The target is a bacterial KaiB domain protein, and the binder is a nanobody of 124 residues. All structures here are computed, and every effect on binding is a prediction rather than a measurement.

Target sequence: MSNYLLRLYITGNSLNSQRAIANLLKLCREELNNKYQVEIIDVLEEPARAEREKILVTPTLIKQLPPPLQRIIGDLSNRENVICGLDLIDQ

Starting design: DVQLVESGGGLVQPGGSLRLSCAYSGSGAIFLLIDWYRQAPGKERELVAGIFLFFAEFADSTNYADSVKGRFTISRDSAKNTVYLQMNSLKPEDTAVYYCNAPVLRNSRVYNYWGQGTQVTVSS

Numbering runs sequentially along each chain, not by an antibody scheme. The nanobody's CDR1 and CDR2 loops lie against a helical face of the target that includes Gln18, Ile21, Ala22 and Leu25, while its Asp35 forms a salt bridge with the target's Arg29. CDR3 pairs backbone to backbone with the target strand carrying Val38 and Ile40. Each mutant is made from the current lead, initially this design, and compared with it. Substituted residues always belong to the binder, and the residues they touch belong to the target.

Problem. Leu33 in CDR1 packs against Leu25. True or false: Leu33 to Met would boost affinity.

Solution. True, predicted affinity goes up, and this mutant becomes the current lead. Met33 still rests on Leu25. Its longer, flexible side chain may fit that surface more comfortably.

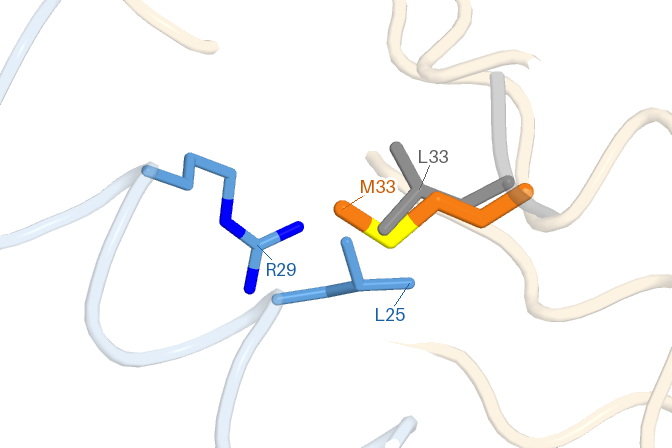
Leu33 to Met near the target's Leu25 and Arg29, with the old side chain gray, the new one orange and target residues blue. The close-ups each come from a single predicted structure, whose polar contacts are dashed; a bond that most other predictions lack is treated as absent in the text.

Problem. Leu32 in CDR1 touches Leu25. Val110 in CDR3 hydrogen-bonds backbone to backbone with Val38 and packs against Val38 and Ile40. Does Leu32 to Glu with Val110 to Met disrupt association?

Solution. Yes, predicted association is severely disrupted, and no reliable binding pose emerges. A carboxylate beside Leu25 could be costly, as could losing a compact, strand-favoring valine.

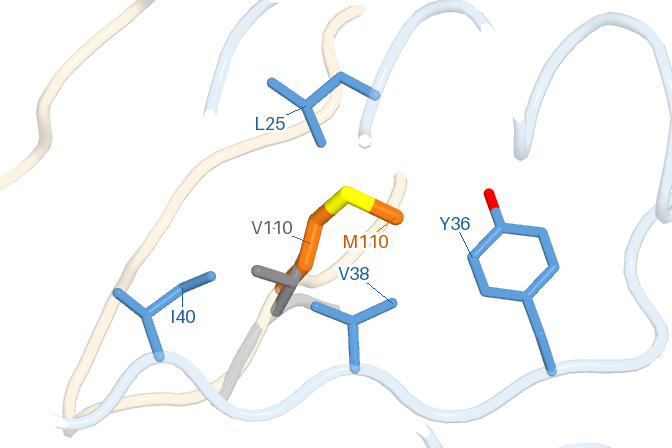
Val110 to Met, with the target's Tyr36, Val38 and Ile40.

Problem. In the current lead, Phe55 in CDR2 covers Gln18, Ile21, Ala22 and Leu25, while Val110 sits on Val38 and Ile40. What happens with Phe55 to Tyr and Val110 to Tyr?

Solution. Predicted binding decreases sharply, and the nanobody cannot be placed with confidence. As in the previous mutant, position 110 grows, which suggests crowding against the strand, though the other substitution could contribute.

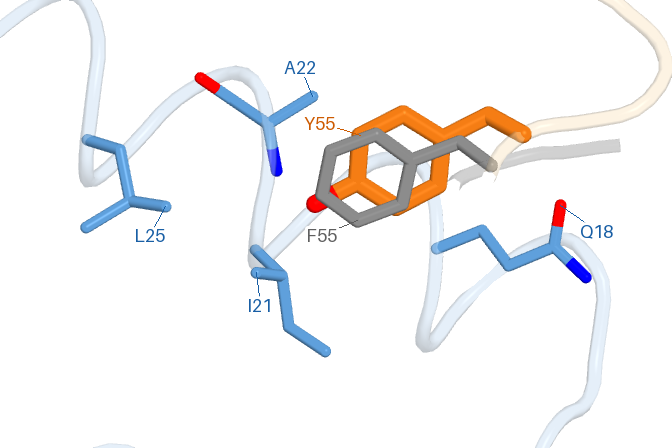
Phe55 to Tyr, with the target's Gln18, Ile21, Ala22 and Leu25.

Problem. Phe58 in CDR2 contacts Gln18, Arg19 and Ala22, and Arg109 in CDR3 lies against Glu39. Is Phe58 to Leu with Arg109 to Leu an upgrade?

Solution. No, the prediction is more of a sidegrade, so the lead is unchanged. Leu58 only grazes Ala22, and Leu109 still packs on Glu39. Neither the ring nor the positive charge appears essential.

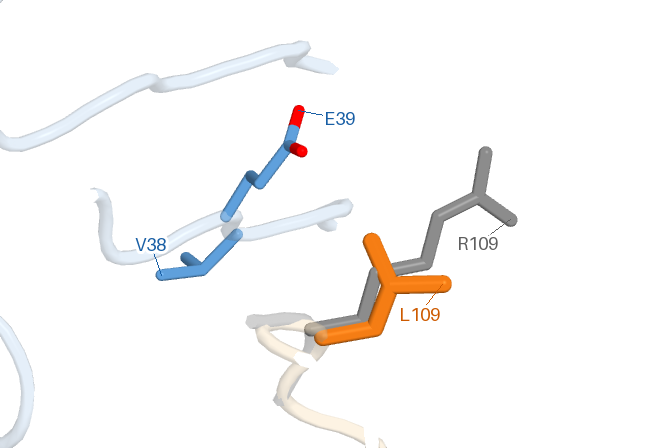
Arg109 to Leu, with the target's Val38 and Glu39.

Problem. In CDR3, Leu105 packs against Ile40 and Asn112 hydrogen-bonds to Tyr36. Would Leu105 to Phe with Asn112 to Val give a better binder?

Solution. No, a worse one is predicted. Phe105 still meets Ile40, while Val112 replaces the hydrogen bond with packing on Tyr36. The lost bond or the added bulk at 105 may be responsible, and new contacts from the binder's Met33 and Asn63 to Arg29 do not compensate.

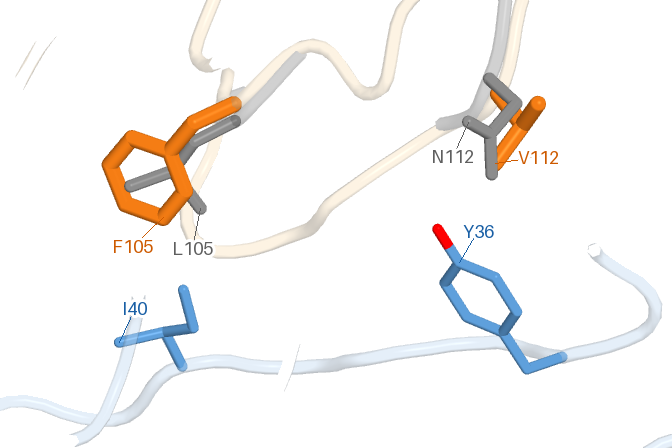
Asn112 to Val and Leu105 to Phe, with the target's Tyr36 and Ile40.

Problem. Phe55 lies on the helix and Arg109 on Glu39. True or false: Phe55 to Tyr with Arg109 to Gln would boost affinity.

Solution. False; predicted affinity stays level. Tyr55 keeps Gln18, Ile21 and Ala22 but loses Leu25, and Gln109 still touches Glu39. Since tyrosine is tolerated at 55 here, Val110 to Tyr is the likelier cause of the earlier collapse.

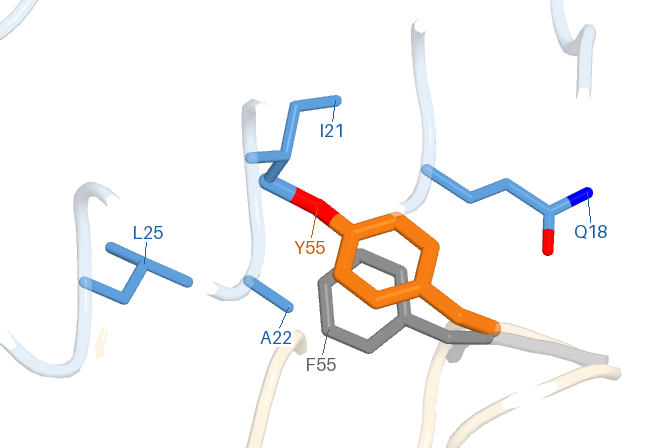
Phe55 to Tyr beside the target's Gln18, Ile21, Ala22 and Leu25.

Problem. Asp35 in CDR1 makes the salt bridge with Arg29, and the backbone of Ala56 in CDR2 hydrogen-bonds to Gln18. Does Asp35 to Pro with Ala56 to Lys disrupt association?

Solution. Yes, the predicted disruption is severe, leaving no trustworthy pose. Proline removes the charge that pairs with Arg29 and may distort the binder's backbone. Lysine could also interfere near Gln18, so the blame cannot be divided.

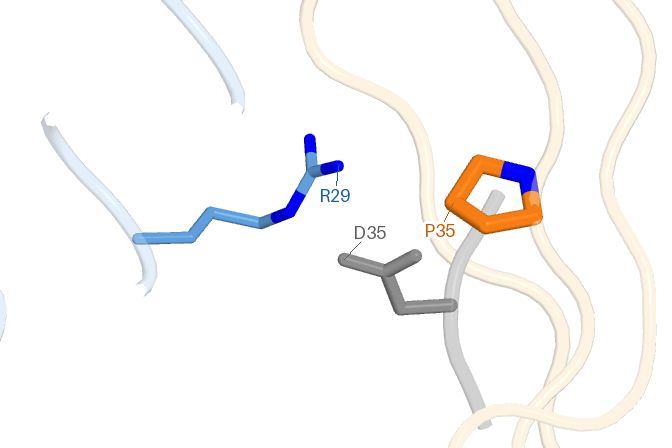
Asp35 to Pro, with the target's Arg29.

Problem. Leu32 touches Leu25. Ser108 in CDR3 pairs with the backbone of Ile40 and hydrogen-bonds to Glu46. What happens with Leu32 to Arg and Ser108 to Ala?

Solution. Predicted binding stays put. Arg32 packs against Ile21 and Leu25, probably through its long aliphatic stem. Ala108 gives up the bond to Glu46 but keeps the backbone pairing, which needs no hydroxyl. Other contacts shift in both directions.

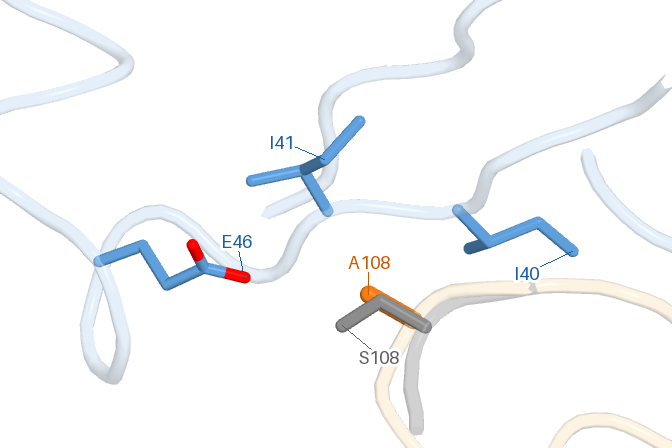
Ser108 to Ala, with the target's Ile40, Ile41 and Glu46.

Problem. Phe52 in CDR2 rests on Ala22 and Lys26, next to Phe55 on the same helix. Is Phe52 to Trp with Phe55 to Ile an upgrade?

Solution. No, a predicted downgrade. Trp52 contacts Ile21, Ala22 and Leu25 but leaves Lys26, Ile55 retains only Gln18, and the binder's Met33 loses Leu25. The large indole may displace its neighbors, or isoleucine may fit the helix poorly.

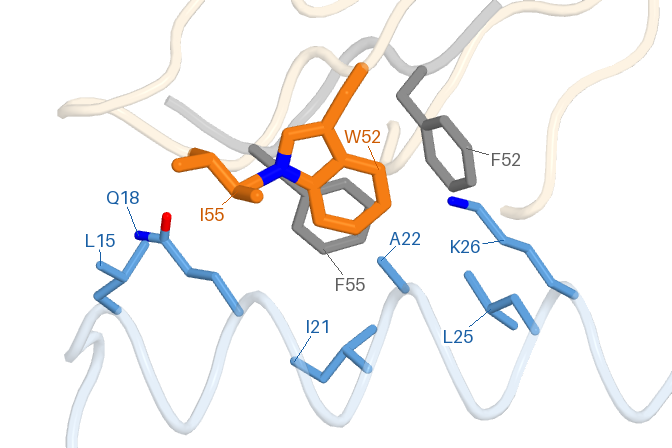
Phe55 to Ile and Phe52 to Trp, with the target's Gln18, Ile21, Ala22, Leu25 and Lys26.

Problem. Met33 packs against Leu25, while Glu57 in CDR2 touches Leu15 and forms a salt bridge with Arg19. Would Met33 to Ser with Glu57 to Tyr give a better binder?

Solution. No, it is expected to be worse. Ser33 makes no lasting contact. Tyr57 packs on Leu15 and Gln18 and gains a backbone hydrogen bond to Gln18, but the salt bridge is gone. Losing either the hydrophobic contact or the charge pair could explain the decline.

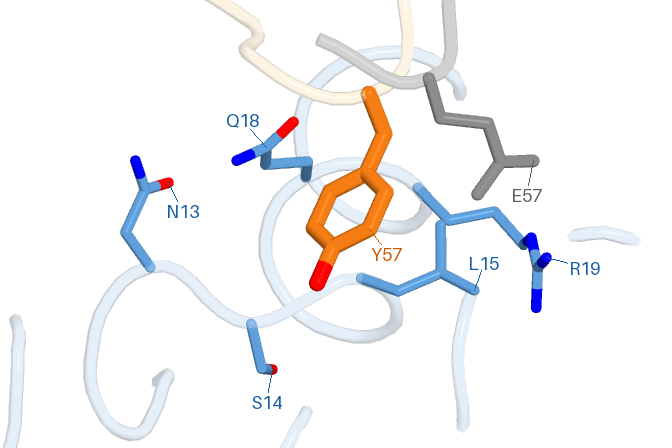
Glu57 to Tyr, with the target's Leu15, Gln18 and Arg19.

Problem. Phe55 covers the helix, and Val110 sits on Val38 and Ile40. True or false: Phe55 to Asn with Val110 to Trp would boost affinity.

Solution. False; predicted affinity falls steeply, with no dependable pose. Three larger residues at 110 have now accompanied a collapse, pointing to limited room, although none is tested alone. Polar asparagine may also suit the surface around Ile21 poorly.

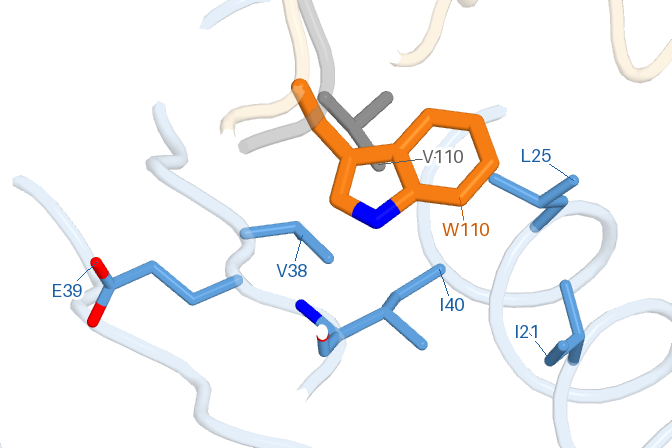
Val110 to Trp laid onto the current lead's pose, with the target's Val38, Glu39 and Ile40.

Problem. Phe52 lies against Ala22 and Lys26. Does Phe52 to Ser disrupt association?

Solution. Yes, predicted association suffers badly, and no convincing pose remains. This substitution comes alone, so position 52 clearly matters. Serine is probably too small and polar to cover Ala22 and the hydrocarbon stem of Lys26.

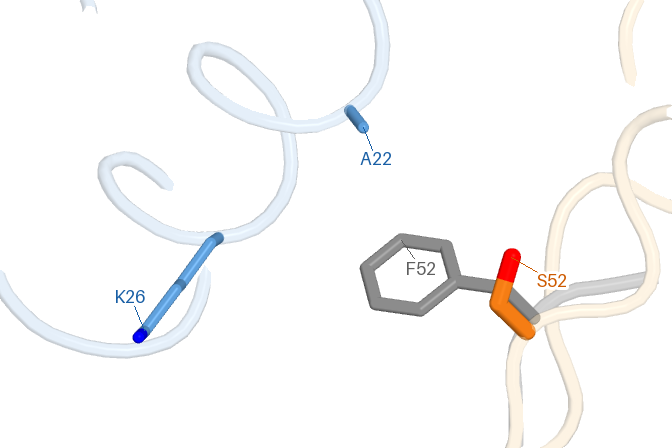
Phe52 to Ser, with the target's Ala22 and Lys26.

Problem. Phe58 touches Gln18, Arg19 and Ala22, and Ser108 bonds to Ile40 and Glu46. What happens with Phe58 to Gly and Ser108 to Phe?

Solution. Binding is predicted to stay about the same. Gly58 loses steady contact, while Phe108 keeps the backbone bond to Ile40 and packs on Glu46. Both positions seem permissive, though a gain could be masking a loss.

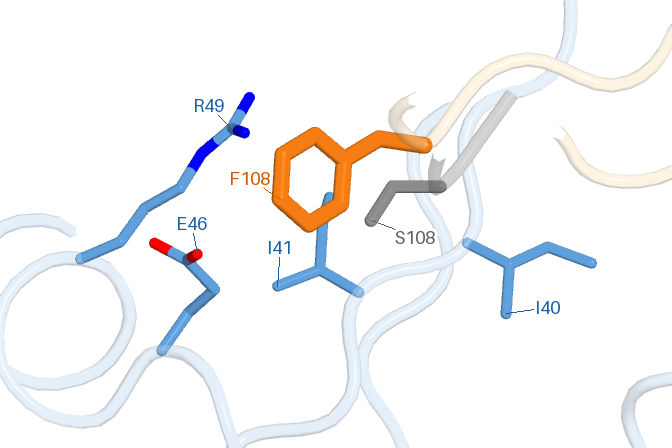
Ser108 to Phe, with the target's Ile40, Ile41, Glu46 and Arg49.

Problem. Phe55 spans Gln18, Ile21, Ala22 and Leu25, and Ser108 bonds to Ile40 and Glu46. Is Phe55 to Leu with Ser108 to Asn an upgrade?

Solution. No, a predicted sidegrade. Leu55 keeps all those partners except Leu25, and Asn108 preserves both hydrogen bonds. Position 55 apparently does not need an aromatic ring.

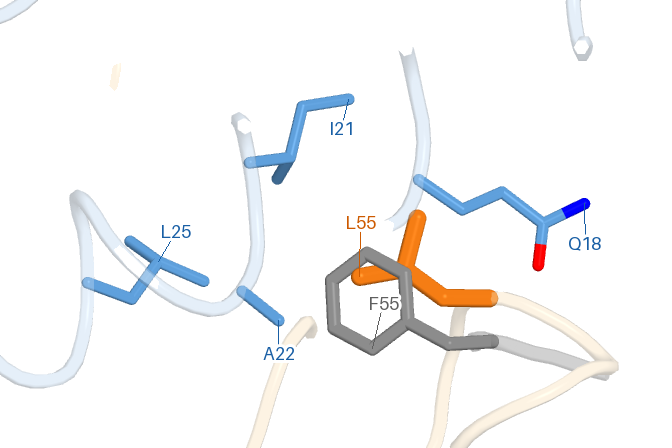
Phe55 to Leu, with the target's Gln18, Ile21, Ala22 and Leu25.

Problem. Phe52 packs on Ala22 and Lys26, and Phe55 shares Ala22 with it. Would Phe52 to Met with Phe55 to Leu give a better binder?

Solution. Yes, a better binder is predicted, and both substitutions enter the current lead. Met52 keeps Ala22 and Lys26, Leu55 touches Gln18 and Ala22, and the binder's Met33 now reaches Arg29. Two flexible hydrophobic side chains may settle together more easily than two rings, though neither is tested alone.

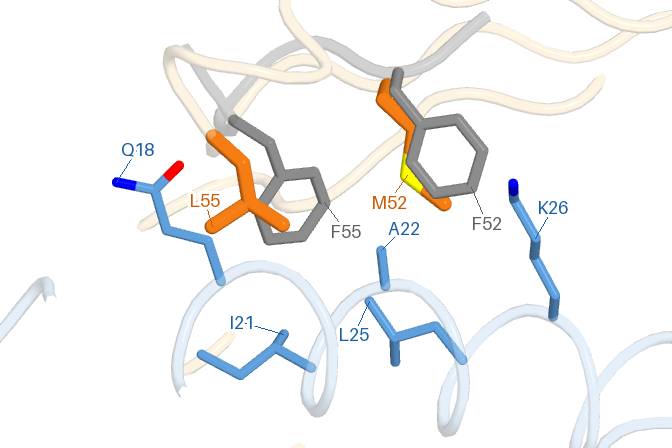
Phe55 to Leu and Phe52 to Met, with the target's Gln18, Ile21, Ala22, Leu25 and Lys26.

Problem. In the new lead, Phe54 in CDR2 packs against Ile21. True or false: Phe54 to Val would boost affinity.

Solution. False; predicted affinity drops sharply. Val54 makes no consistent contact with the target. It is probably too short to reach Ile21, and losing the ring may also unsettle the loop.

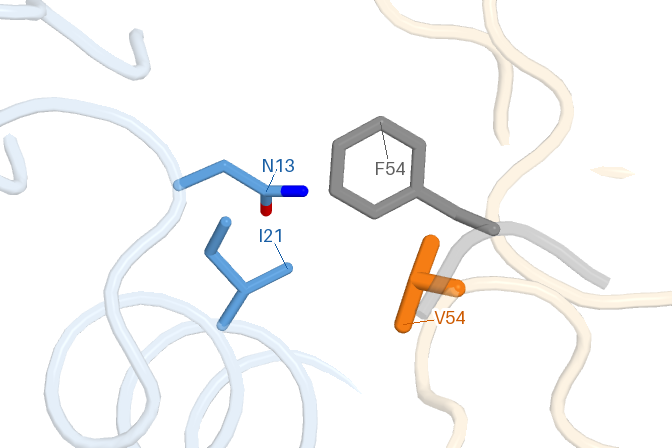
Phe54 to Val, with the target's Asn13 and Ile21.

Problem. Ile30 in CDR1 has no stable target contact, and Asn112 hydrogen-bonds to Tyr36. Does Ile30 to Arg with Asn112 to Gln disrupt association?

Solution. No, predicted association is promoted, and this mutant becomes the lead. Arg30 just brushes Asn13, and Gln112 leaves Tyr36 for a faint contact with Asn34. These contacts do not explain the gain, and neither substitution can be credited separately.

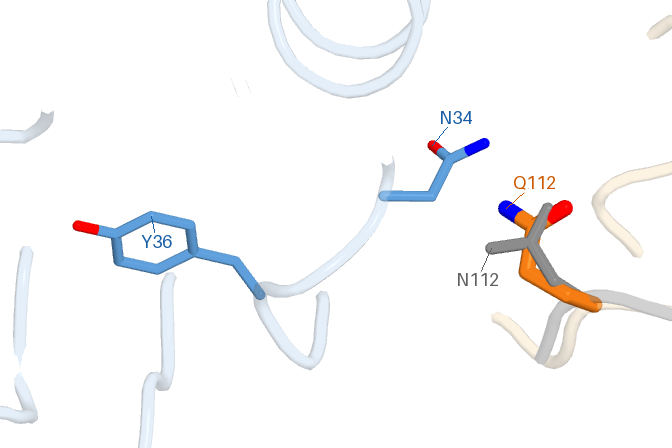
Asn112 to Gln, with the target's Asn34 and Tyr36.

That mutant is the best design overall, predicted to bind far better than the start, with a confidently modelled interface. It carries Ile30 to Arg, Leu33 to Met, Phe52 to Met, Phe55 to Leu and Asn112 to Gln.

Final design: DVQLVESGGGLVQPGGSLRLSCAYSGSGARFLMIDWYRQAPGKERELVAGIMLFLAEFADSTNYADSVKGRFTISRDSAKNTVYLQMNSLKPEDTAVYYCNAPVLRNSRVYQYWGQGTQVTVSS

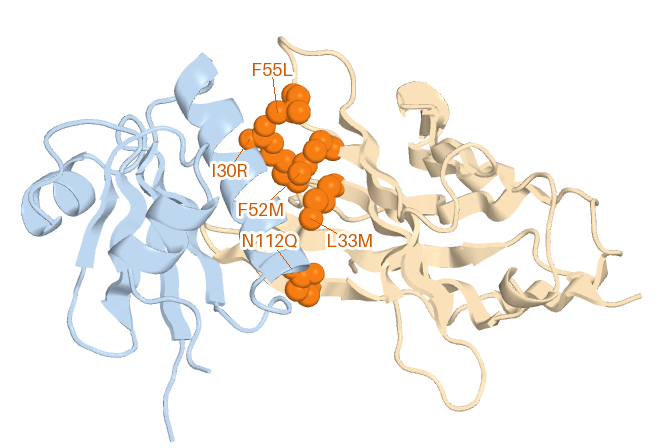
The final complex, with the target pale blue, the binder pale orange and side chains that differ from the start as orange spheres.

The predictions favor hydrophobic coverage of the target's helix: the binder's Met33 on Leu25, Met52 on Ala22 and Lys26, Phe54 on Ile21, and Leu55 on Gln18 and Ala22. They also favor keeping Asp35 paired with the target's Arg29, and the CDR3 backbone paired with Val38 and Ile40, with a compact valine at 110. Binder positions 58, 108 and 109 appear to accept varied side chains.

The clearest things to avoid are serine at 52 and valine at 54, each very damaging alone in the predictions. Evidence from paired substitutions also argues against bulk at 110, proline at 35, tryptophan at 52 and serine at 33.